An aspartate stands out on a helix of the target, an ABM domain-containing protein from Acidimicrobiales, its negative charge surrounded mostly by small, uncharged residues. That helix and the loop after it form most of the site where a nanobody is modelled to bind.

Target sequence: MGFIQVLEIKTSNYGEFEALHEQWLAETTGTRTVVSERICRDRDQPDTYVVIVEFPSYEEAMKNNDLPATATIADGMAAIADQPPTFRNLDLIRTD

Starting nanobody: QVQLQQSGGGLVQAGGSLRLSCAASGRDFWKYIIGWFRQAPGKEREFVGGIRLFSNSITYADSVRGRFTISRDDAKATVYLQMNSLKPEDTAVYYCATRPSSGSSDFDDKDLIWGQGTQVTVSS

Modelled complex:
Amino acid sequence: MGFIQVLEIKTSNYGEFEALHEQWLAETTGTRTVVSERICRDRDQPDTYVVIVEFPSYEEAMKNNDLPATATIADGMAAIADQPPTFRNLDLIRTD
Amino acid sequence: QVQLQQSGGGLVQAGGSLRLSCAASGRDFWKYIIGWFRQAPGKEREFVGGIRLFSNSITYADSVRGRFTISRDDAKATVYLQMNSLKPEDTAVYYCATRPSSGSSDFDDKDLIWGQGTQVTVSS
């Protein structure tokens, strides 16, 4: 069963957000379990970014969460975030 | 500058449970990492487990996995270590330690701010 994680982060520093993400991509090439990732800017909320990440399963998402580089990007994001993030952990129950 | 206040230690029989508390003072609790460490007499300090408050990511050392649980109460700016199925070898001084999230990945002890320590004694 597919699994979707949705992260919302508020930051005025998209440049650093992007740099952290590029670093994570580089460090996790060949080891990350992500099927797809979409990074969106919220049209209605300033400085608000939503990352939509698909994994093959919850278990694969947890493997991705355990990668050392994932802890590094989480720490970096915390340093630039203007408020606590939100996370949504979603089982994919239907695709059309 | 954050400070840590620990509580909850004591004496318990093997098989028992204790809950340790680590209360943080300061702003933006959610930006910190909190690690738990322990040091038995004559031994080096060892990592027990930790939480990254921003991501709610929790890690445990193999020796305690399945027996210890980390949780948080943001209203009290407190992290808890629930210790179940305690063994005599869990006897140690337990420390919580913290730093701001900074892009570093490790619960490493060189930039940490340490709590005062609390004694946990597990009798057979």

Every structure and outcome here is a computational prediction, and none comes from an assay. Residues are numbered sequentially along each chain, not by an antibody scheme.

At the start, the binder's Arg52 and Arg99 form salt bridges with that aspartate, Asp75, and its Ser101 rests against it. The binder's Trp30 and Lys31 meet the target loop, while its Phe54 spans helix and loop. Each trial alters the best design so far, the incumbent.

The first trial puts glycine in place of Ser105 in CDR3, and the predicted bond with the target is stronger than in the starting design. The serine only grazes the target's Pro68, Ala71 and Thr72, whereas the glycine's backbone hydrogen-bonds to Asp75. Shedding the side chain probably lets the loop approach the carboxylate. Gly105 is carried forward.

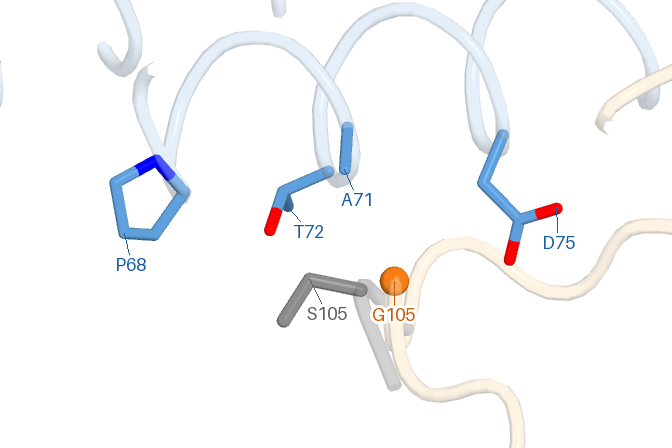
Glycine in place of Ser105 near target Pro68, Ala71, Thr72 and Asp75, with the old residue gray, the new orange and the target blue. In every panel, a dashed line is a polar contact in that particular model; some don't hold up in repeat predictions, and the text doesn't count them.

With asparagine in place of Gly105, the complex shows severely impaired predicted binding. The backbone bond to Asp75 disappears, and the binder's Phe54 loses touch with target Ile9. This position seems to need glycine's small size or flexibility.

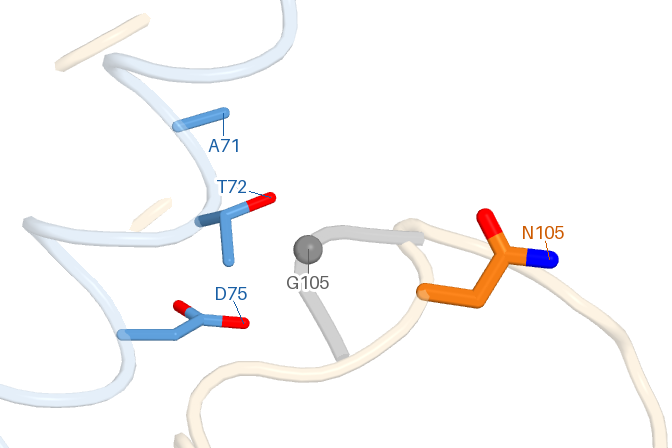
Asparagine in place of Gly105, near target Ala71, Thr72 and Asp75.

Next come leucine in place of Lys31 in CDR1 and valine in place of Gly103 in CDR3. Predicted verdict: a large loss. In the incumbent, the lysine hydrogen-bonds to the backbone of target Ala81, which leucine's side chain cannot do, and the glycine skims the helix. The variant cannot be placed reliably, and neither substitution can be singled out.

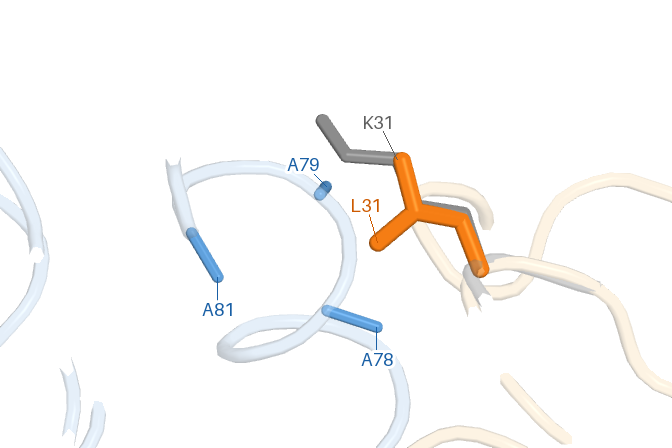
Leucine in place of Lys31, overlaid on the earlier design's pose, near target Ala78, Ala79 and Ala81.

In the variant with alanine in place of Ser101 and asparagine in place of Ser102, modelled binding is stronger than in the incumbent. Ala101 touches the target's Ala78 and Ala79 as well as Asp75, a natural setting for a methyl group, and position 102 goes from a glancing contact to a backbone bond with Asp75. The binder's Lys31 gains bonds to the backbones of both target alanines, though Arg52 loses its salt bridge. The two substitutions share the credit and are kept.

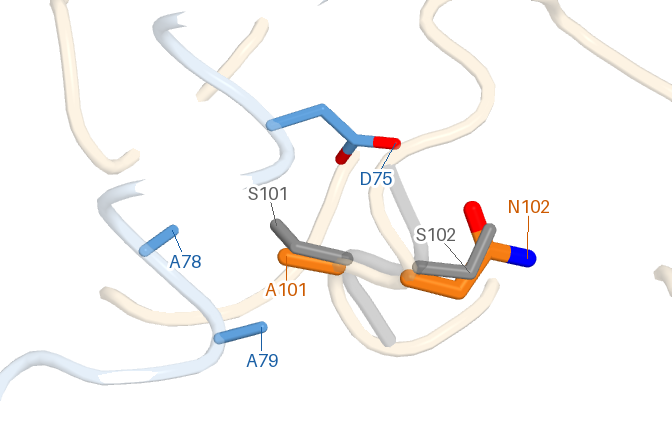
Alanine and asparagine in place of Ser101 and Ser102, near target Asp75, Ala78 and Ala79.

With threonine in place of Asn102, the complex shows impaired predicted binding. Both residues bond to Asp75 through their backbones, so the contacts leave the difference unexplained.

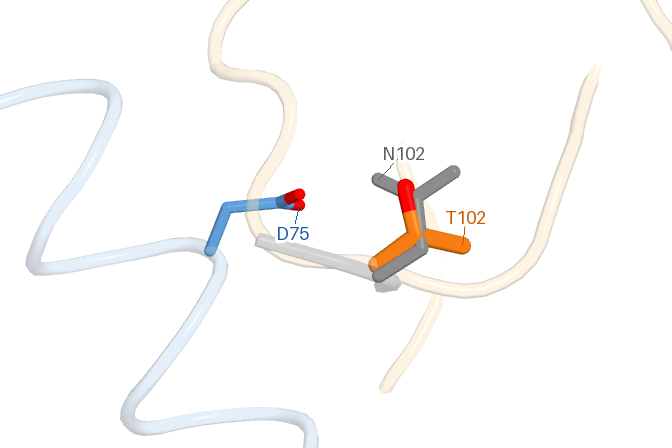
Threonine in place of Asn102, beside target Asp75.

Threonine in place of Asn102 returns, alongside aspartate in place of Ser104. Computed verdict: a loss. Both positions give up their backbone bonds to Asp75, and the binder's Lys31 and Ala101 lose some contact with the helix, although Arg52 regains its salt bridge. Since threonine alone also sets the design back, the aspartate's share is unclear.

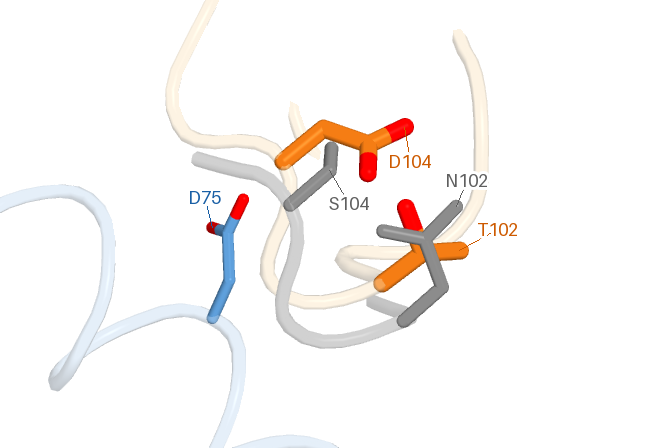
Threonine and aspartate in place of Asn102 and Ser104, beside target Asp75.

In the CDR2 variant with isoleucine in place of Phe54 and tyrosine in place of Ser57, the predicted bond is far weaker. The incumbent's phenyl ring lies against the target's Ile9, Met77, Ala78, Ala81 and Pro85, while the serine hardly reaches target Asn65. The variant has no dependable pose. Taking the ring from that hydrophobic patch is a plausible cause, but the tyrosine may contribute.

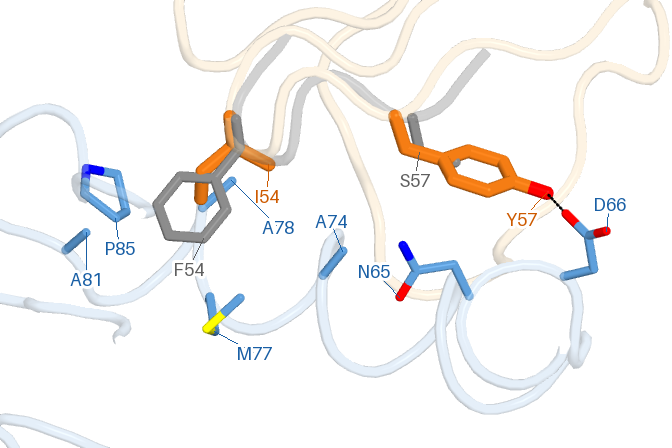
Isoleucine and tyrosine in place of Phe54 and Ser57, with target residues including Asn65, Met77 and Pro85.

With arginine in place of Pro100 and asparagine in place of Ser104, predicted binding is essentially unchanged. Neither residue at 100 makes lasting contact with the target, position 104 keeps its backbone bond to Asp75, and the Arg52 salt bridge returns. The pair is not adopted.

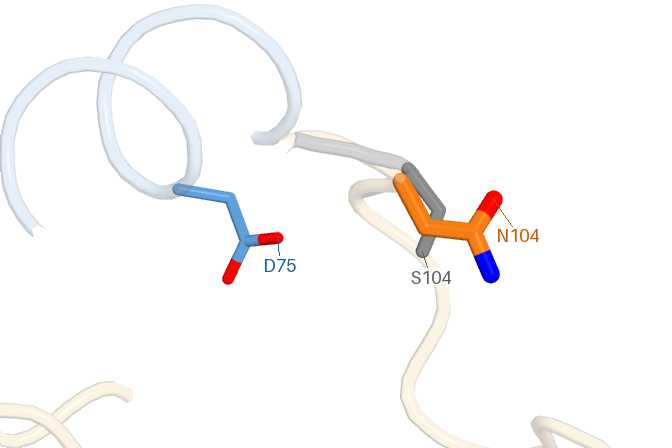
Asparagine in place of Ser104, beside target Asp75.

The next trial puts lysine in place of Arg52 in CDR2. Predicted verdict: a large loss. Arginine rests on target Ala71, whereas lysine only brushes Ala71 and Asp75, and the binder's Lys31 and Ala101 lose contacts along the helix. The charge is the same, so arginine's reach and flat guanidinium group probably matter.

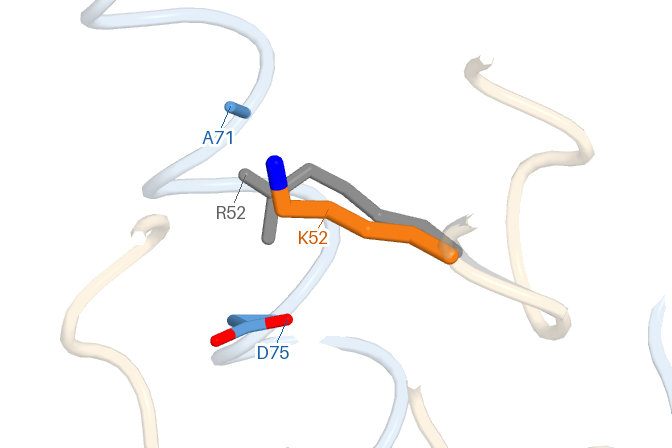
Lysine in place of Arg52, near target Ala71 and Asp75.

In the variant with serine in place of Arg99 in CDR3, the modelled bond is weaker. Short, neutral serine cannot keep the salt bridge to Asp75. The binder's Asn102 also loses its backbone bond, and Lys31 and Ala101 shed some helix contact. Arg52 resumes its own salt bridge, apparently without making up the difference.

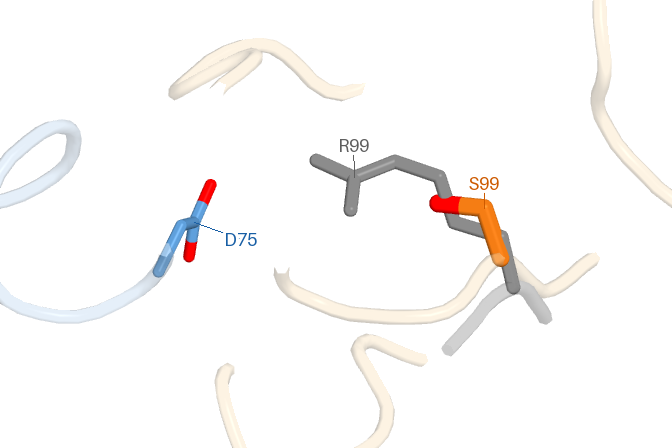
Serine in place of Arg99, beside target Asp75.

With aspartate in place of Ser55 in CDR2, the complex shows improved predicted binding. Serine just skims the target's Ala74 and Phe87, while aspartate settles against Phe87 on a strand, and the binder's Arg52 now also lies against Ala74 and Asp75. An acid is an unusual partner for a phenyl ring, so it may help partly by positioning that arginine. Asp55 joins the incumbent.

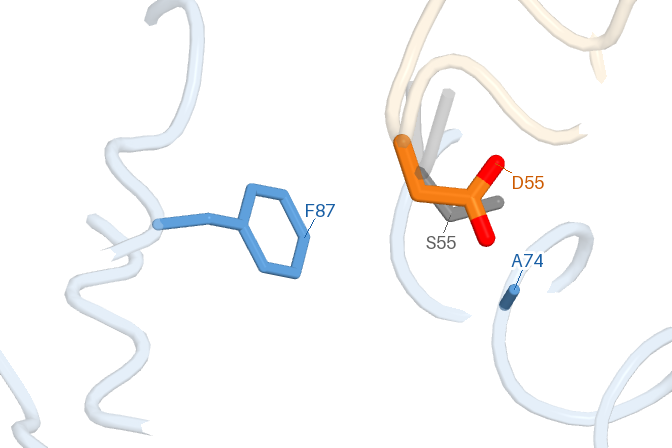
Aspartate in place of Ser55, near target Ala74 and Phe87.

Back in CDR3, tyrosine goes in place of Gly103. Computed verdict: a large loss. The backbone bond that glycine now makes to Asp75 survives, and the ring adds contacts with the target's Leu20, Gly76 and Ala79, but Arg52 slips off Asp75. Bulk may strain this turn, which would also fit the earlier variant containing valine.

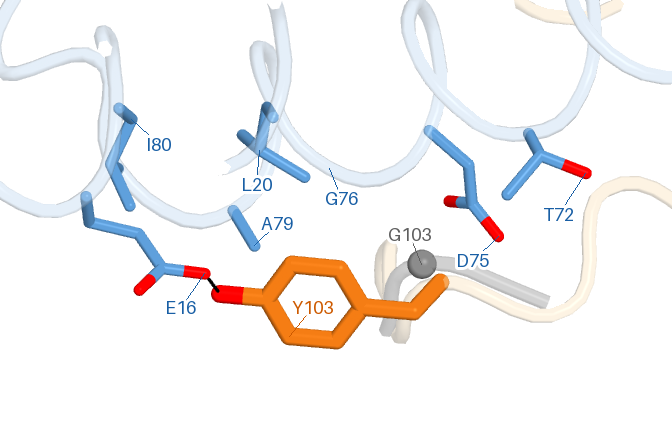
Tyrosine in place of Gly103, with target residues including Leu20, Asp75, Gly76 and Ala79.

In the variant with asparagine in place of Asp28 in CDR1, the predicted bond is about as strong as the incumbent's. Neither residue steadily touches the target, so the charge here seems to matter little. Asp28 stays.

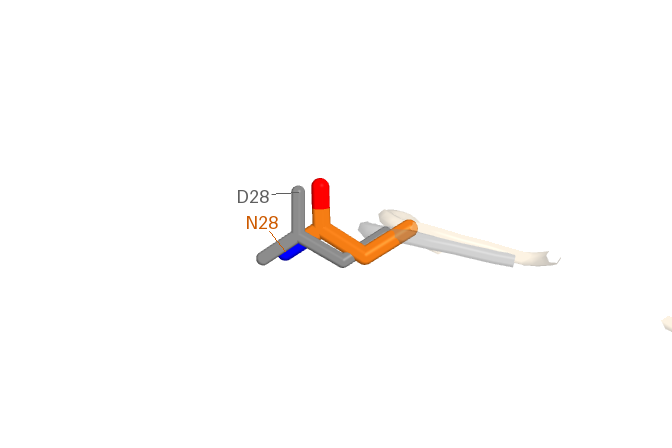
Asparagine in place of Asp28, with no target residue near enough to draw.

With aspartate in place of Ser104, this time alone, the complex shows sharply impaired predicted binding. The backbone bond to Asp75 persists, but Arg52 loses its contact there. Repulsion between the new carboxylate and the target's is a likely explanation, given that neutral asparagine is tolerated in an earlier pair.

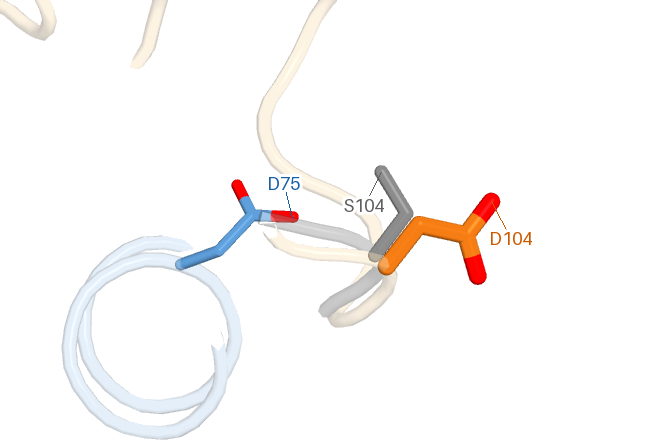
Aspartate in place of Ser104, beside target Asp75.

Next is arginine in place of Gly105. Predicted verdict: a large loss. A positive charge might seem suited to this site, but the side chain lands on the target's Pro68 and Ala71, and the backbone bond to Asp75 goes. The binder's Lys31, Arg52 and Ala101 all lose contacts too.

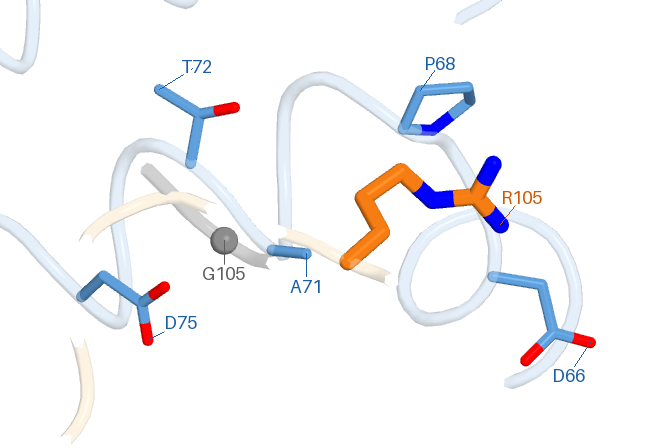
Arginine in place of Gly105, with target residues including Pro68, Ala71 and Asp75.

In the variant with lysine in place of Gly105, the modelled bond is far weaker. Lysine trades the Asp75 bond for contact with target Thr72, and the binder's Lys31 lets go of target Ala79. Serine, asparagine, arginine and lysine all lack the bond glycine makes here, suggesting that the trouble is having a side chain at all.

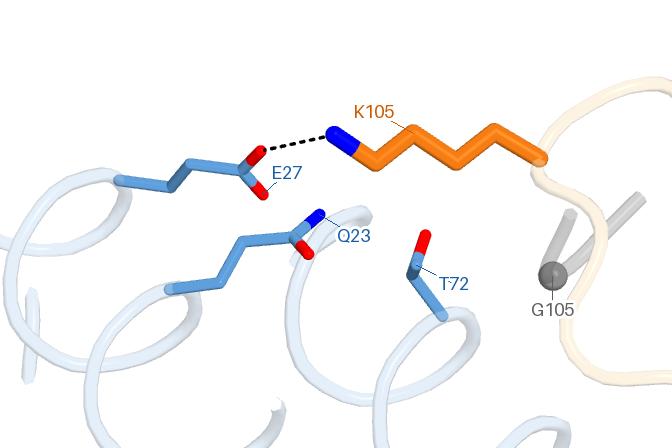
Lysine in place of Gly105, with the old binder overlaid on the new pose, near target Gln23, Glu27 and Thr72.

With tryptophan in place of Ser57 and aspartate in place of Ser104, predicted binding is greatly impaired. Where Ser57 has no stable contact, tryptophan reaches the target's Met62, Asn65 and Asp66, hydrogen-bonding to the last. Position 104 keeps its backbone bond, but the binder's Lys31 and Arg52 lose contacts. Asp104 is very costly alone, so all we can say of tryptophan is that it fails to compensate.

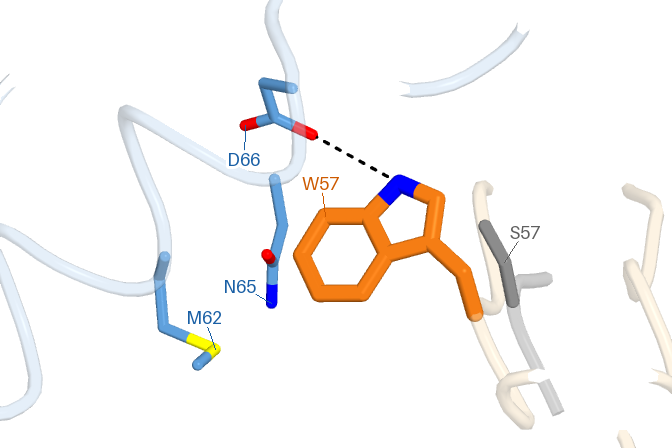
Tryptophan in place of Ser57, near target Met62, Asn65 and Asp66.

Another trial puts glycine in place of Ser104. Computed verdict: a loss. The backbone bond to Asp75 remains, so the contacts offer no explanation. Three glycines in a row may leave the loop too floppy.

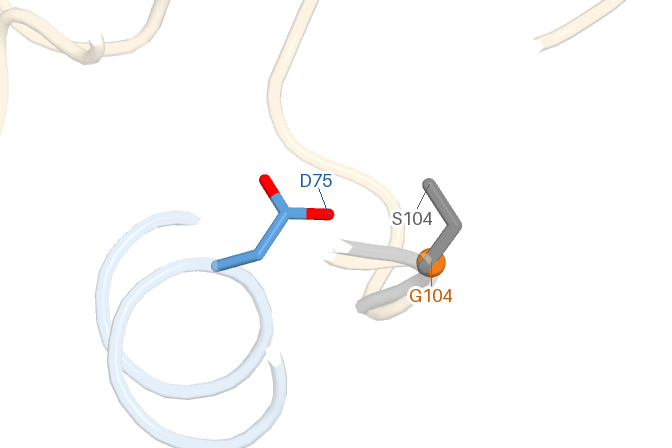
Glycine in place of Ser104, beside target Asp75.

The best design overall carries Asp55, Ala101, Asn102 and Gly105. It is predicted to bind far better than the starting nanobody, and its interface is modelled with confidence.

Final sequence: QVQLQQSGGGLVQAGGSLRLSCAASGRDFWKYIIGWFRQAPGKEREFVGGIRLFDNSITYADSVRGRFTISRDDAKATVYLQMNSLKPEDTAVYYCATRPANGSGDFDDKDLIWGQGTQVTVSS

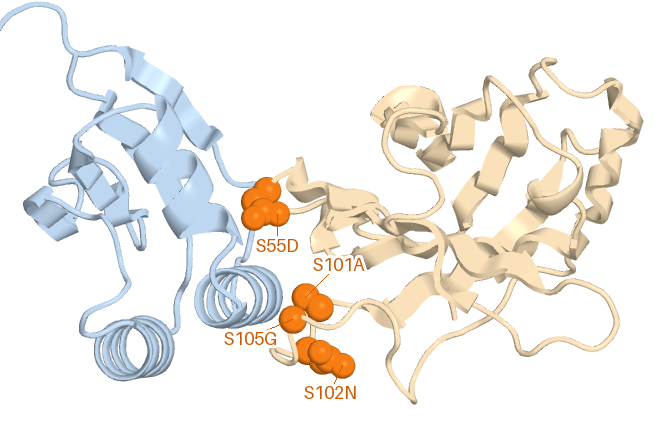
The final complex, with the target pale blue, the binder pale orange and side chains that differ from the start as orange spheres.

The predictions favor a binder that cradles the target's Asp75 with backbone hydrogen bonds from CDR3 residues 102 to 105, plus a salt bridge from Arg99. That loop fares best with alanine at 101 alongside asparagine at 102, glycine at 103 and 105, and a neutral polar residue such as serine at 104. Around it, the models prefer arginine at 52 against the helix and aspartate at 55 beside target Phe87. They also retain the binder's aromatic Phe54 on the hydrophobic patch, Lys31 bonding to the target backbone and Trp30 on the target loop, though none of these is tested alone. What they disfavor is a side chain at 105, bulk at 103, an acid or glycine at 104, threonine at 102, and giving up either Arg52 or Arg99.